# Mutating a minibinder against a Caenorhabditis WH1 domain-containing protein

The target is a WH1 domain-containing protein from Caenorhabditis.

Target sequence: MSVYPPTPTISMIHAGADRKKAKRPPNVGSRELNSQENEMLFQLVGSDAVSLTAAVVQLLKSDRGSWRIELQHGVVSLVKDYAQRAYFLRIFDILDERVVWDFKLYKAFRVQSFPQCRKLLAFEQMENGEDGVILGLNFFSEYEAAEFKEHLDRRHAQERKSNTPVRPGMPMVMSSSSG

Starting binder sequence: MINYEGMTKEEKREAFRRAFVEKTKEDYGLEDDEDAVALIAASLGMAAYLEGKTDLTKEELIEMAKERVEELKKQ

The two are predicted to dock like this:
Amino acid sequence: MSVYPPTPTISMIHAGADRKKAKRPPNVGSRELNSQENEMLFQLVGSDAVSLTAAVVQLLKSDRGSWRIELQHGVVSLVKDYAQRAYFLRIFDILDERVVWDFKLYKAFRVQSFPQCRKLLAFEQMENGEDGVILGLNFFSEYEAAEFKEHLDRRHAQERKSNTPVRPGMPMVMSSSSG
Amino acid sequence: MINYEGMTKEEKREAFRRAFVEKTKEDYGLEDDEDAVALIAASLGMAAYLEGKTDLTKEELIEMAKERVEELKKQ
Repeated sequence: MSVYPPTPTISMIHAGADRKKAKRPPNVGSRELNSQENEMLFQLVGSDAVSLTAAVVQLLKSDRGSWRIELQHGVVSLVKDYAQRAYFLRIFDILDERVVWDFKLYKAFRVQSFPQCRKLLAFEQMENGEDGVILGLNFFSEYEAAEFKEHLDRRHAQERKSNTPVRPGMPMVMSSSSG
Repeated sequence: MINYEGMTKEEKREAFRRAFVEKTKEDYGLEDDEDAVALIAASLGMAAYLEGKTDLTKEELIEMAKERVEELKKQ
């Protein structure tokens, strides 16, 4: 019976609910995809997450002095997952309608770009490079590669600020009107 | 970017692969066949990343990629 909703949650709901409703940005797709393809991407991203940027890529892997294509084609997205409270790089196969590669960003995650190969963003699979594995995103469009890097750099800068041990100026009062 | 009307899933996947290859040929000025272009583009990307880790030049890495493509064709 739903006659008696929990009363104590009302005050907590006001602060939390307003932030959740006001804070989720719309999904962002790829300019290399038509509207139907981007809608499939957004369906695969799901309601508990958001695509911050997306692009058409190949996934590359360096393995003990050899190079290979791990995924011939896919749609990579920088995903903010609200249920897991983490950022991911996810690659979707929109034709098979599934996630084909899932990578949780570690705290210091950054990509490297290369003037001689503007379509490539590369990164270490493990944060300290312990396994020696280098991954690459080979973009269809150099312009989307640059845009993707901007989003990753922005996330990295935000992570650095939020991980400062003490934030004396951070108000914990939910009075920040945006919620 | 790809008109999918009337295509099976396999035809759509091949069209997508081809579009990527053709774009790579155009952007890098390559005239190799489609499979070689795809592997050369991937090798160029990884070679740029690994430049300081090997003594191989960019041209040598491209040549290795072409050899790998030829090996795959002979299976």

All structures and changes in binding described here are computed predictions, not laboratory measurements.

## Trial 1: Glu51Asp

Glu51Asp leaves predicted binding essentially unchanged, so the starting design remains the reference, the best design so far. Neither acid makes a lasting target contact from this binder loop position, which may be why the shorter chain matters little. New contacts elsewhere, such as binder Thr54 with target Phe114, bring no clear benefit.

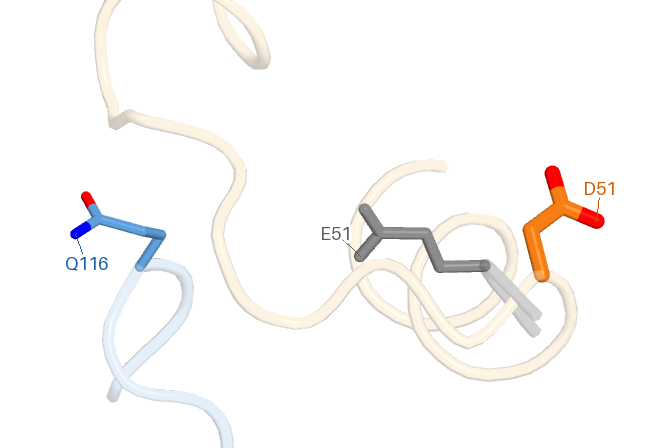
Glu51Asp, with the old side chain in gray, the new one in orange and target Gln116 in blue. Throughout, dashed lines are the polar contacts of just the one model drawn; a bond that most other predictions lack is treated as absent in the text.

## Trial 2: Asp27Gly

Asp27Gly ranks far lower and is discarded. Asp27, on the binder's first helix, lies against target Lys119 and forms a salt bridge with it. With glycine, the binder cannot be placed reliably. Losing the charge pair is a likely cause, though glycine may also loosen the helix.

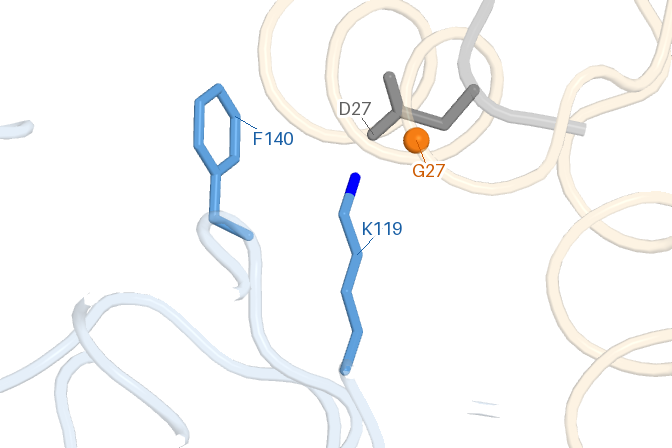
Asp27Gly, with target Lys119 and Phe140.

## Trial 3: Ala42Arg

Ala42Arg is computed to be unfavorable, and the reference stands. The loop alanine rests against target Leu60 and Ile69, a nonpolar patch that probably suits a charged group poorly. The mutant's binding mode is too uncertain to assign the arginine any contacts.

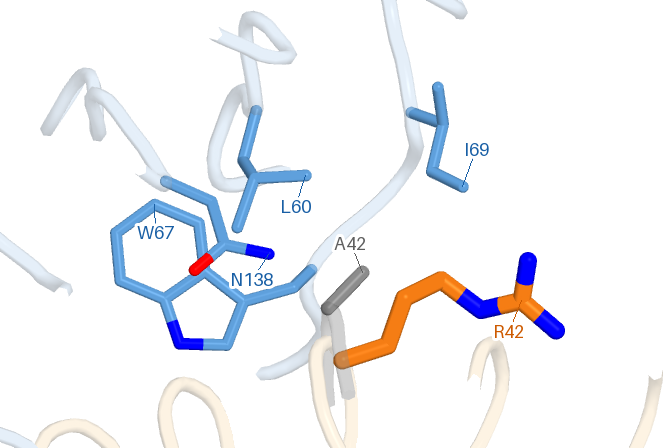
Ala42Arg, with target Leu60, Trp67, Ile69 and Asn138.

## Trial 4: Ser43Gln

Ser43Gln improves predicted binding and becomes the reference. The loop serine has no stable partner, whereas the longer glutamine reaches target Leu60. The binder also shifts: its Met46 gains target Gly136, while its Phe16, Ala42 and Tyr49 lose target Val56, Leu60 and Ile134, respectively. The benefit may come from the added reach, the new seating or both.

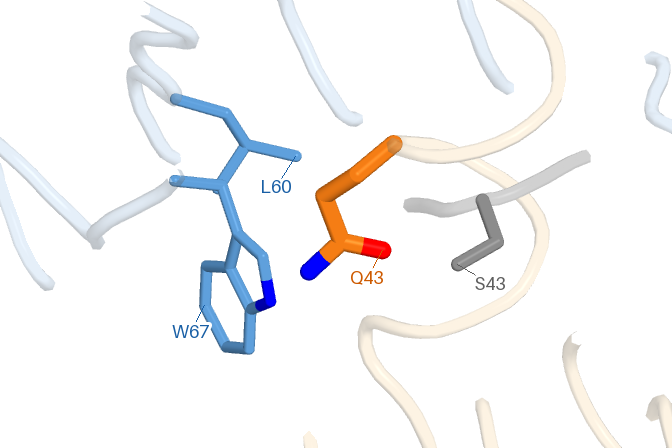
Ser43Gln, with the old binder superimposed on the new pose, and target Leu60 and Trp67.

## Trial 5: Ala19Arg

With Ala19Arg, predicted binding is reduced, so alanine stays. Both residues touch target Phe140 from the first helix, and arginine adds a salt bridge to target Glu37 and a hydrogen bond to the backbone of Glu32. However, the binder moves, bringing its Ala47 to target Trp67 and taking its Phe20 off target Val57. That displacement may cost more than the polar contacts return.

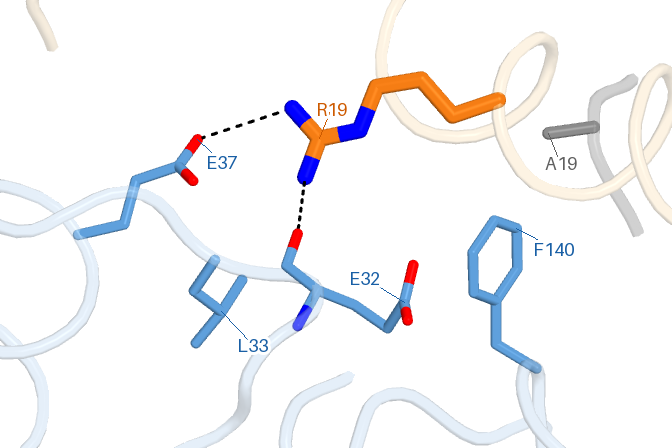
Ala19Arg, with target Glu32, Leu33, Glu37 and Phe140.

## Trial 6: Phe16Leu

Phe16Leu ranks higher and is carried forward. On the first helix, phenylalanine touches target His73, Ile94 and Leu95; leucine keeps only His73, and binder Gln43 loses target Leu60. The contacts do not explain the gain, although a smaller nonpolar side chain might fit more easily here.

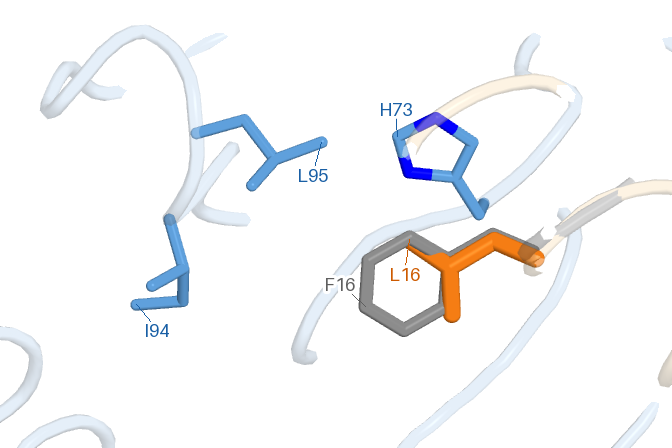
Phe16Leu, with target His73, Ile94 and Leu95.

## Trial 7: Phe20Arg

Phe20Arg is computed to be strongly unfavorable and is dropped. From the first helix, the ring lies across target strand residues Val56, Val57 and Gln58 and against Phe140. Arginine keeps all but Val56 and hydrogen bonds to the backbone of target Asn138. Yet the binder shifts, and its Met1 loses target Glu32, Val56 and Phe140. A flexible, charged chain seems a poor substitute for the ring on this largely nonpolar surface.

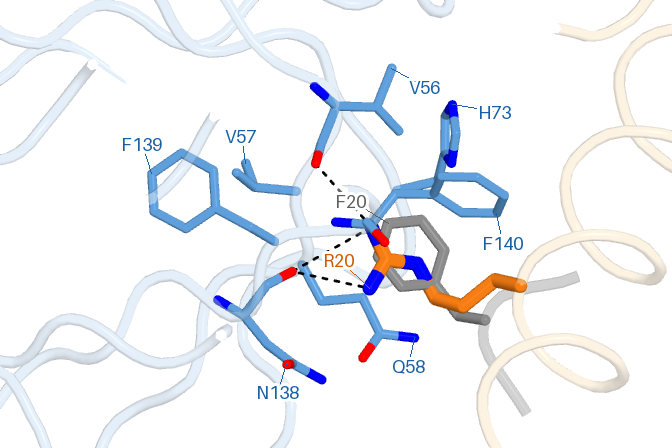
Phe20Arg, with target residues including Val56, Val57, Gln58, Asn138 and Phe140.

## Trial 8: Phe20Leu

Phe20Leu sharply reduces predicted binding, so phenylalanine is retained. Where the ring spans the target strand and Phe140, leucine yields no dependable arrangement of the complex. Taken with the arginine result, this suggests that hydrophobicity is not enough and that the site favors a broad, flat side chain.

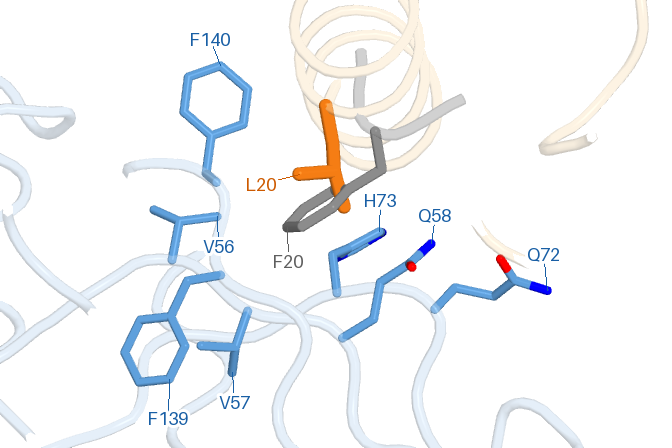
Phe20Leu, with target residues including Val56, Val57, Gln58, His73 and Phe140.

## Trial 9: Arg13Met + Gly45Leu + Ala48Phe

Arg13Met + Gly45Leu + Ala48Phe ranks far below the reference, and none of the mutations is kept. Helical Arg13 forms salt bridges with target Asp93 and Asp96, hydrogen bonds to His73 and leans on Leu95. In the binder loop, Gly45 only grazes target Leu120, and Ala48 has no consistent partner. The mutant cannot be positioned with confidence. Lost polar contacts or added loop bulk could be responsible, but the trial cannot separate them.

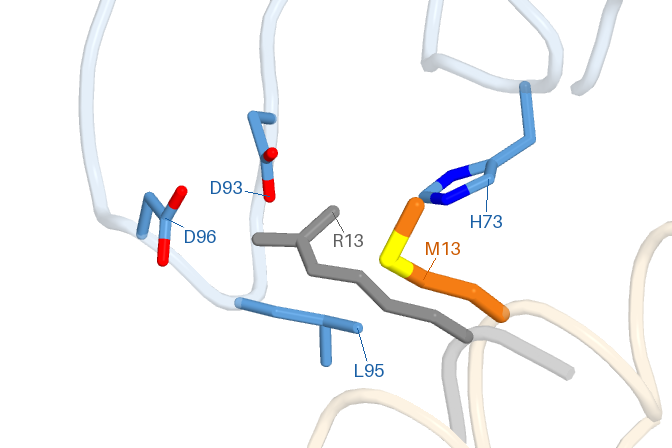
Arg13Met, with target His73, Asp93, Leu95 and Asp96.

## Trial 10: Ala42Ile

Ala42Ile is computed to be favorable and joins the reference. Alanine by now touches only target Trp67, while isoleucine also reaches Leu60 and Arg68. Elsewhere, binder Arg17 meets target Gln72, binder Leu39 meets target Ile69, and binder Tyr28 hydrogen bonds to the backbone of target Gln116. Since arginine at position 42 ranks lower, albeit in an earlier reference, the patch appears to favor compact nonpolar bulk.

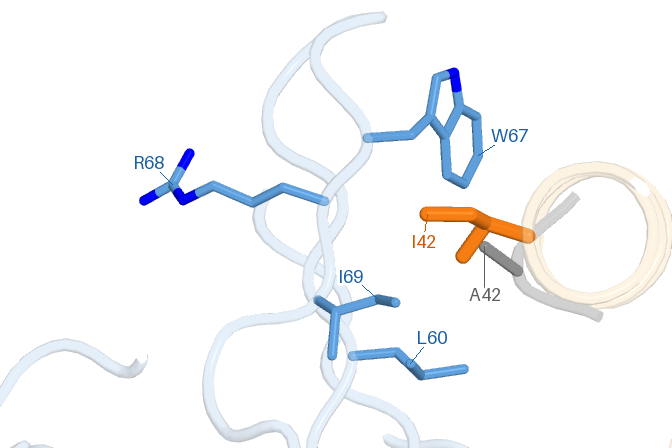
Ala42Ile, with target Leu60, Trp67, Arg68 and Ile69.

## Trial 11: Arg13Tyr + Met46Ile + Lys58Glu

With Arg13Tyr + Met46Ile + Lys58Glu, predicted binding is improved, and all three mutations enter the reference. Tyr13 gives up arginine's salt bridges but stays against target His73 and Leu95 and hydrogen bonds to Asp93, so a positive charge here appears dispensable.

In the loop region, Ile46 keeps methionine's contacts with target Leu60, Lys61, Ser62 and Ile134 but loses Leu135 and Gly136. Glu58 touches target Trp67, where lysine has no regular partner. Binder Arg68 also gains target Gln116, and binder Ala19 leaves target Phe140. No single mutation can be given the credit.

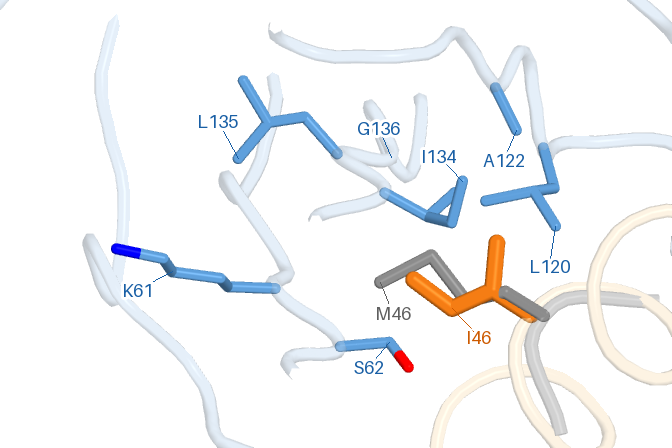
Met46Ile, with target residues including Lys61, Ser62, Ile134, Leu135 and Gly136.

## Trial 12: Ala47Gln

Ala47Gln ranks lower and is set aside. The loop alanine sits against target Phe114; glutamine keeps that contact and adds Leu120. Meanwhile binder Leu44 loses target Gln116 and Cys117, and binder Tyr28 loses its hydrogen bond to Gln116. The longer chain may disturb the fit along this target loop.

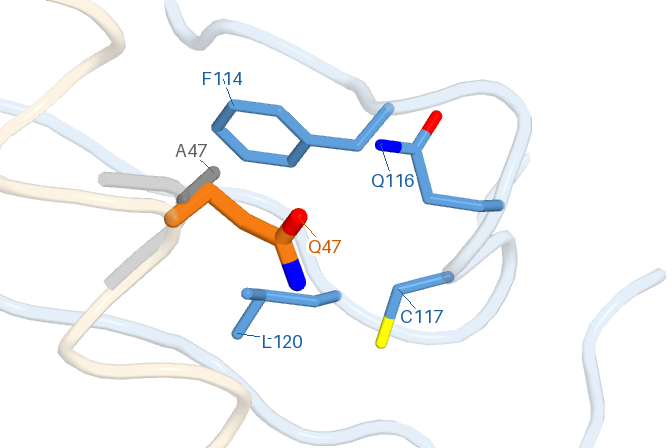
Ala47Gln, with target Phe114, Gln116, Cys117 and Leu120.

## Trial 13: Ala47Val

Ala47Val reduces predicted binding, leaving the reference as it is. Valine loses target Phe114 and only brushes Ser62, while binder Ile46, Leu61 and Arg68 part from target Lys61, Trp67 and Gln116, respectively. With both a polar and a nonpolar replacement ranking lower, size is the likely constraint at position 47.

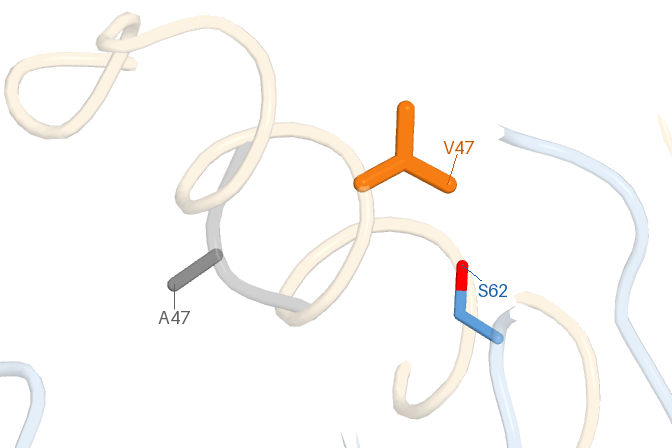
Ala47Val, with the old binder superimposed on the new pose, and target Ser62.

## Trial 14: Arg17Phe + Gln43Leu + Arg68Phe

Arg17Phe + Gln43Leu + Arg68Phe is computed to be highly unfavorable and is not adopted. In the reference, binder Arg17 touches target Gln72, binder Gln43 touches target Leu60 and Leu120, and binder Arg68 touches target Gln116. The mutant has no trustworthy placement to compare. Phenylalanines may be poor partners for those glutamines, but no individual mutation can be blamed.

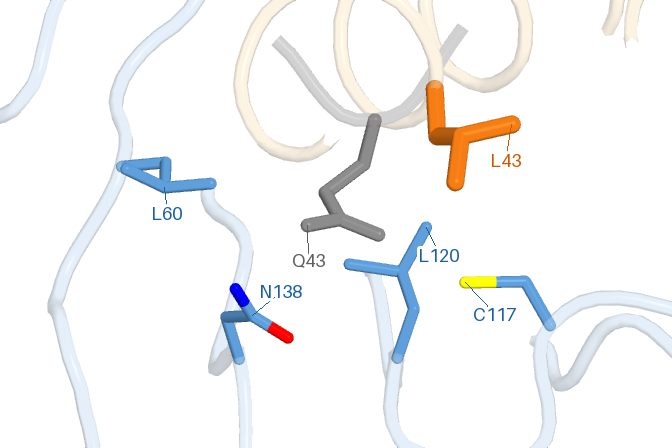
Gln43Leu, with target Leu60, Cys117, Leu120 and Asn138.

## Trial 15: Arg17His

Arg17His ranks lower, so arginine stays on the first helix. Histidine preserves the contact with target Gln72 and adds a hydrogen bond to it, but binder Asp27 no longer nestles against target Lys119. That loss may outweigh the new bond, which would agree with the Asp27Gly result.

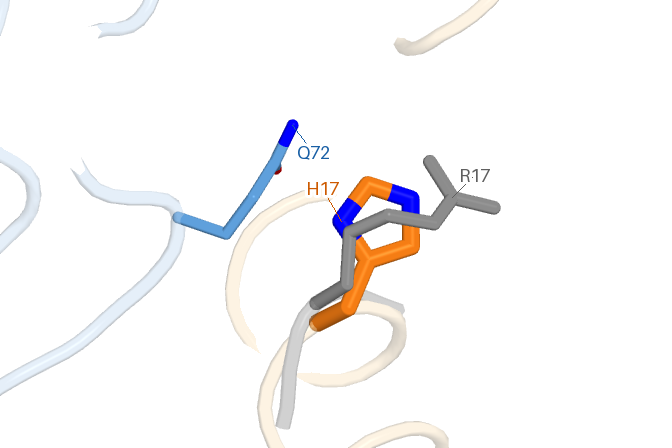
Arg17His, with target Gln72.

## The resulting design and what the target favors

The best design comes from trial 11 and carries Arg13Tyr + Phe16Leu + Ala42Ile + Ser43Gln + Met46Ile + Lys58Glu. It ranks far higher than the start, and its interface is predicted with confidence.

Final binder sequence: MINYEGMTKEEKYEALRRAFVEKTKEDYGLEDDEDAVALIAIQLGIAAYLEGKTDLTEEELIEMAKERVEELKKQ

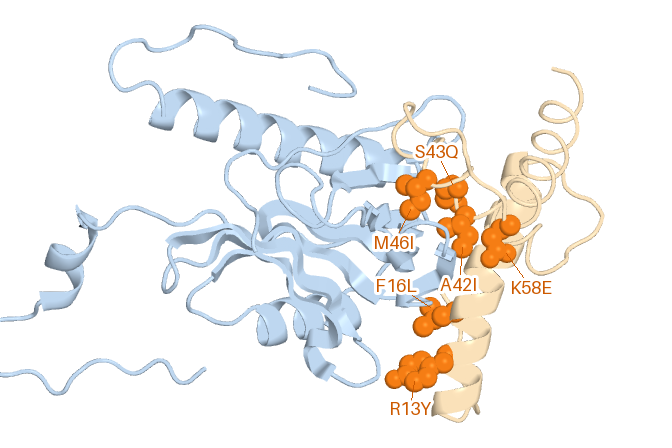
The final complex, with the target in pale blue, the binder in pale orange and side chains that differ from the start as orange spheres.

Along the binder's first helix, the predictions favor an aromatic ring at position 20, against target Val56 to Gln58 and Phe140, and an acid at 27, paired with target Lys119. They prefer leucine to phenylalanine at 16, arginine to histidine at 17, and alanine to arginine at 19.

In the loop region, they favor a branched nonpolar residue at 42, against target Leu60 and Trp67, glutamine over serine at 43, and a small residue at 47, beside target Phe114. Binder Tyr13, Ile46 and Glu58 are supported only as a set.

The predictions argue against replacing Phe20 or Asp27, putting arginine at 42, or enlarging Ala47. They also caution against judging a mutation by its own new contacts: at binder positions 17, 19 and 20, an added hydrogen bond comes with losses elsewhere and weaker predicted binding.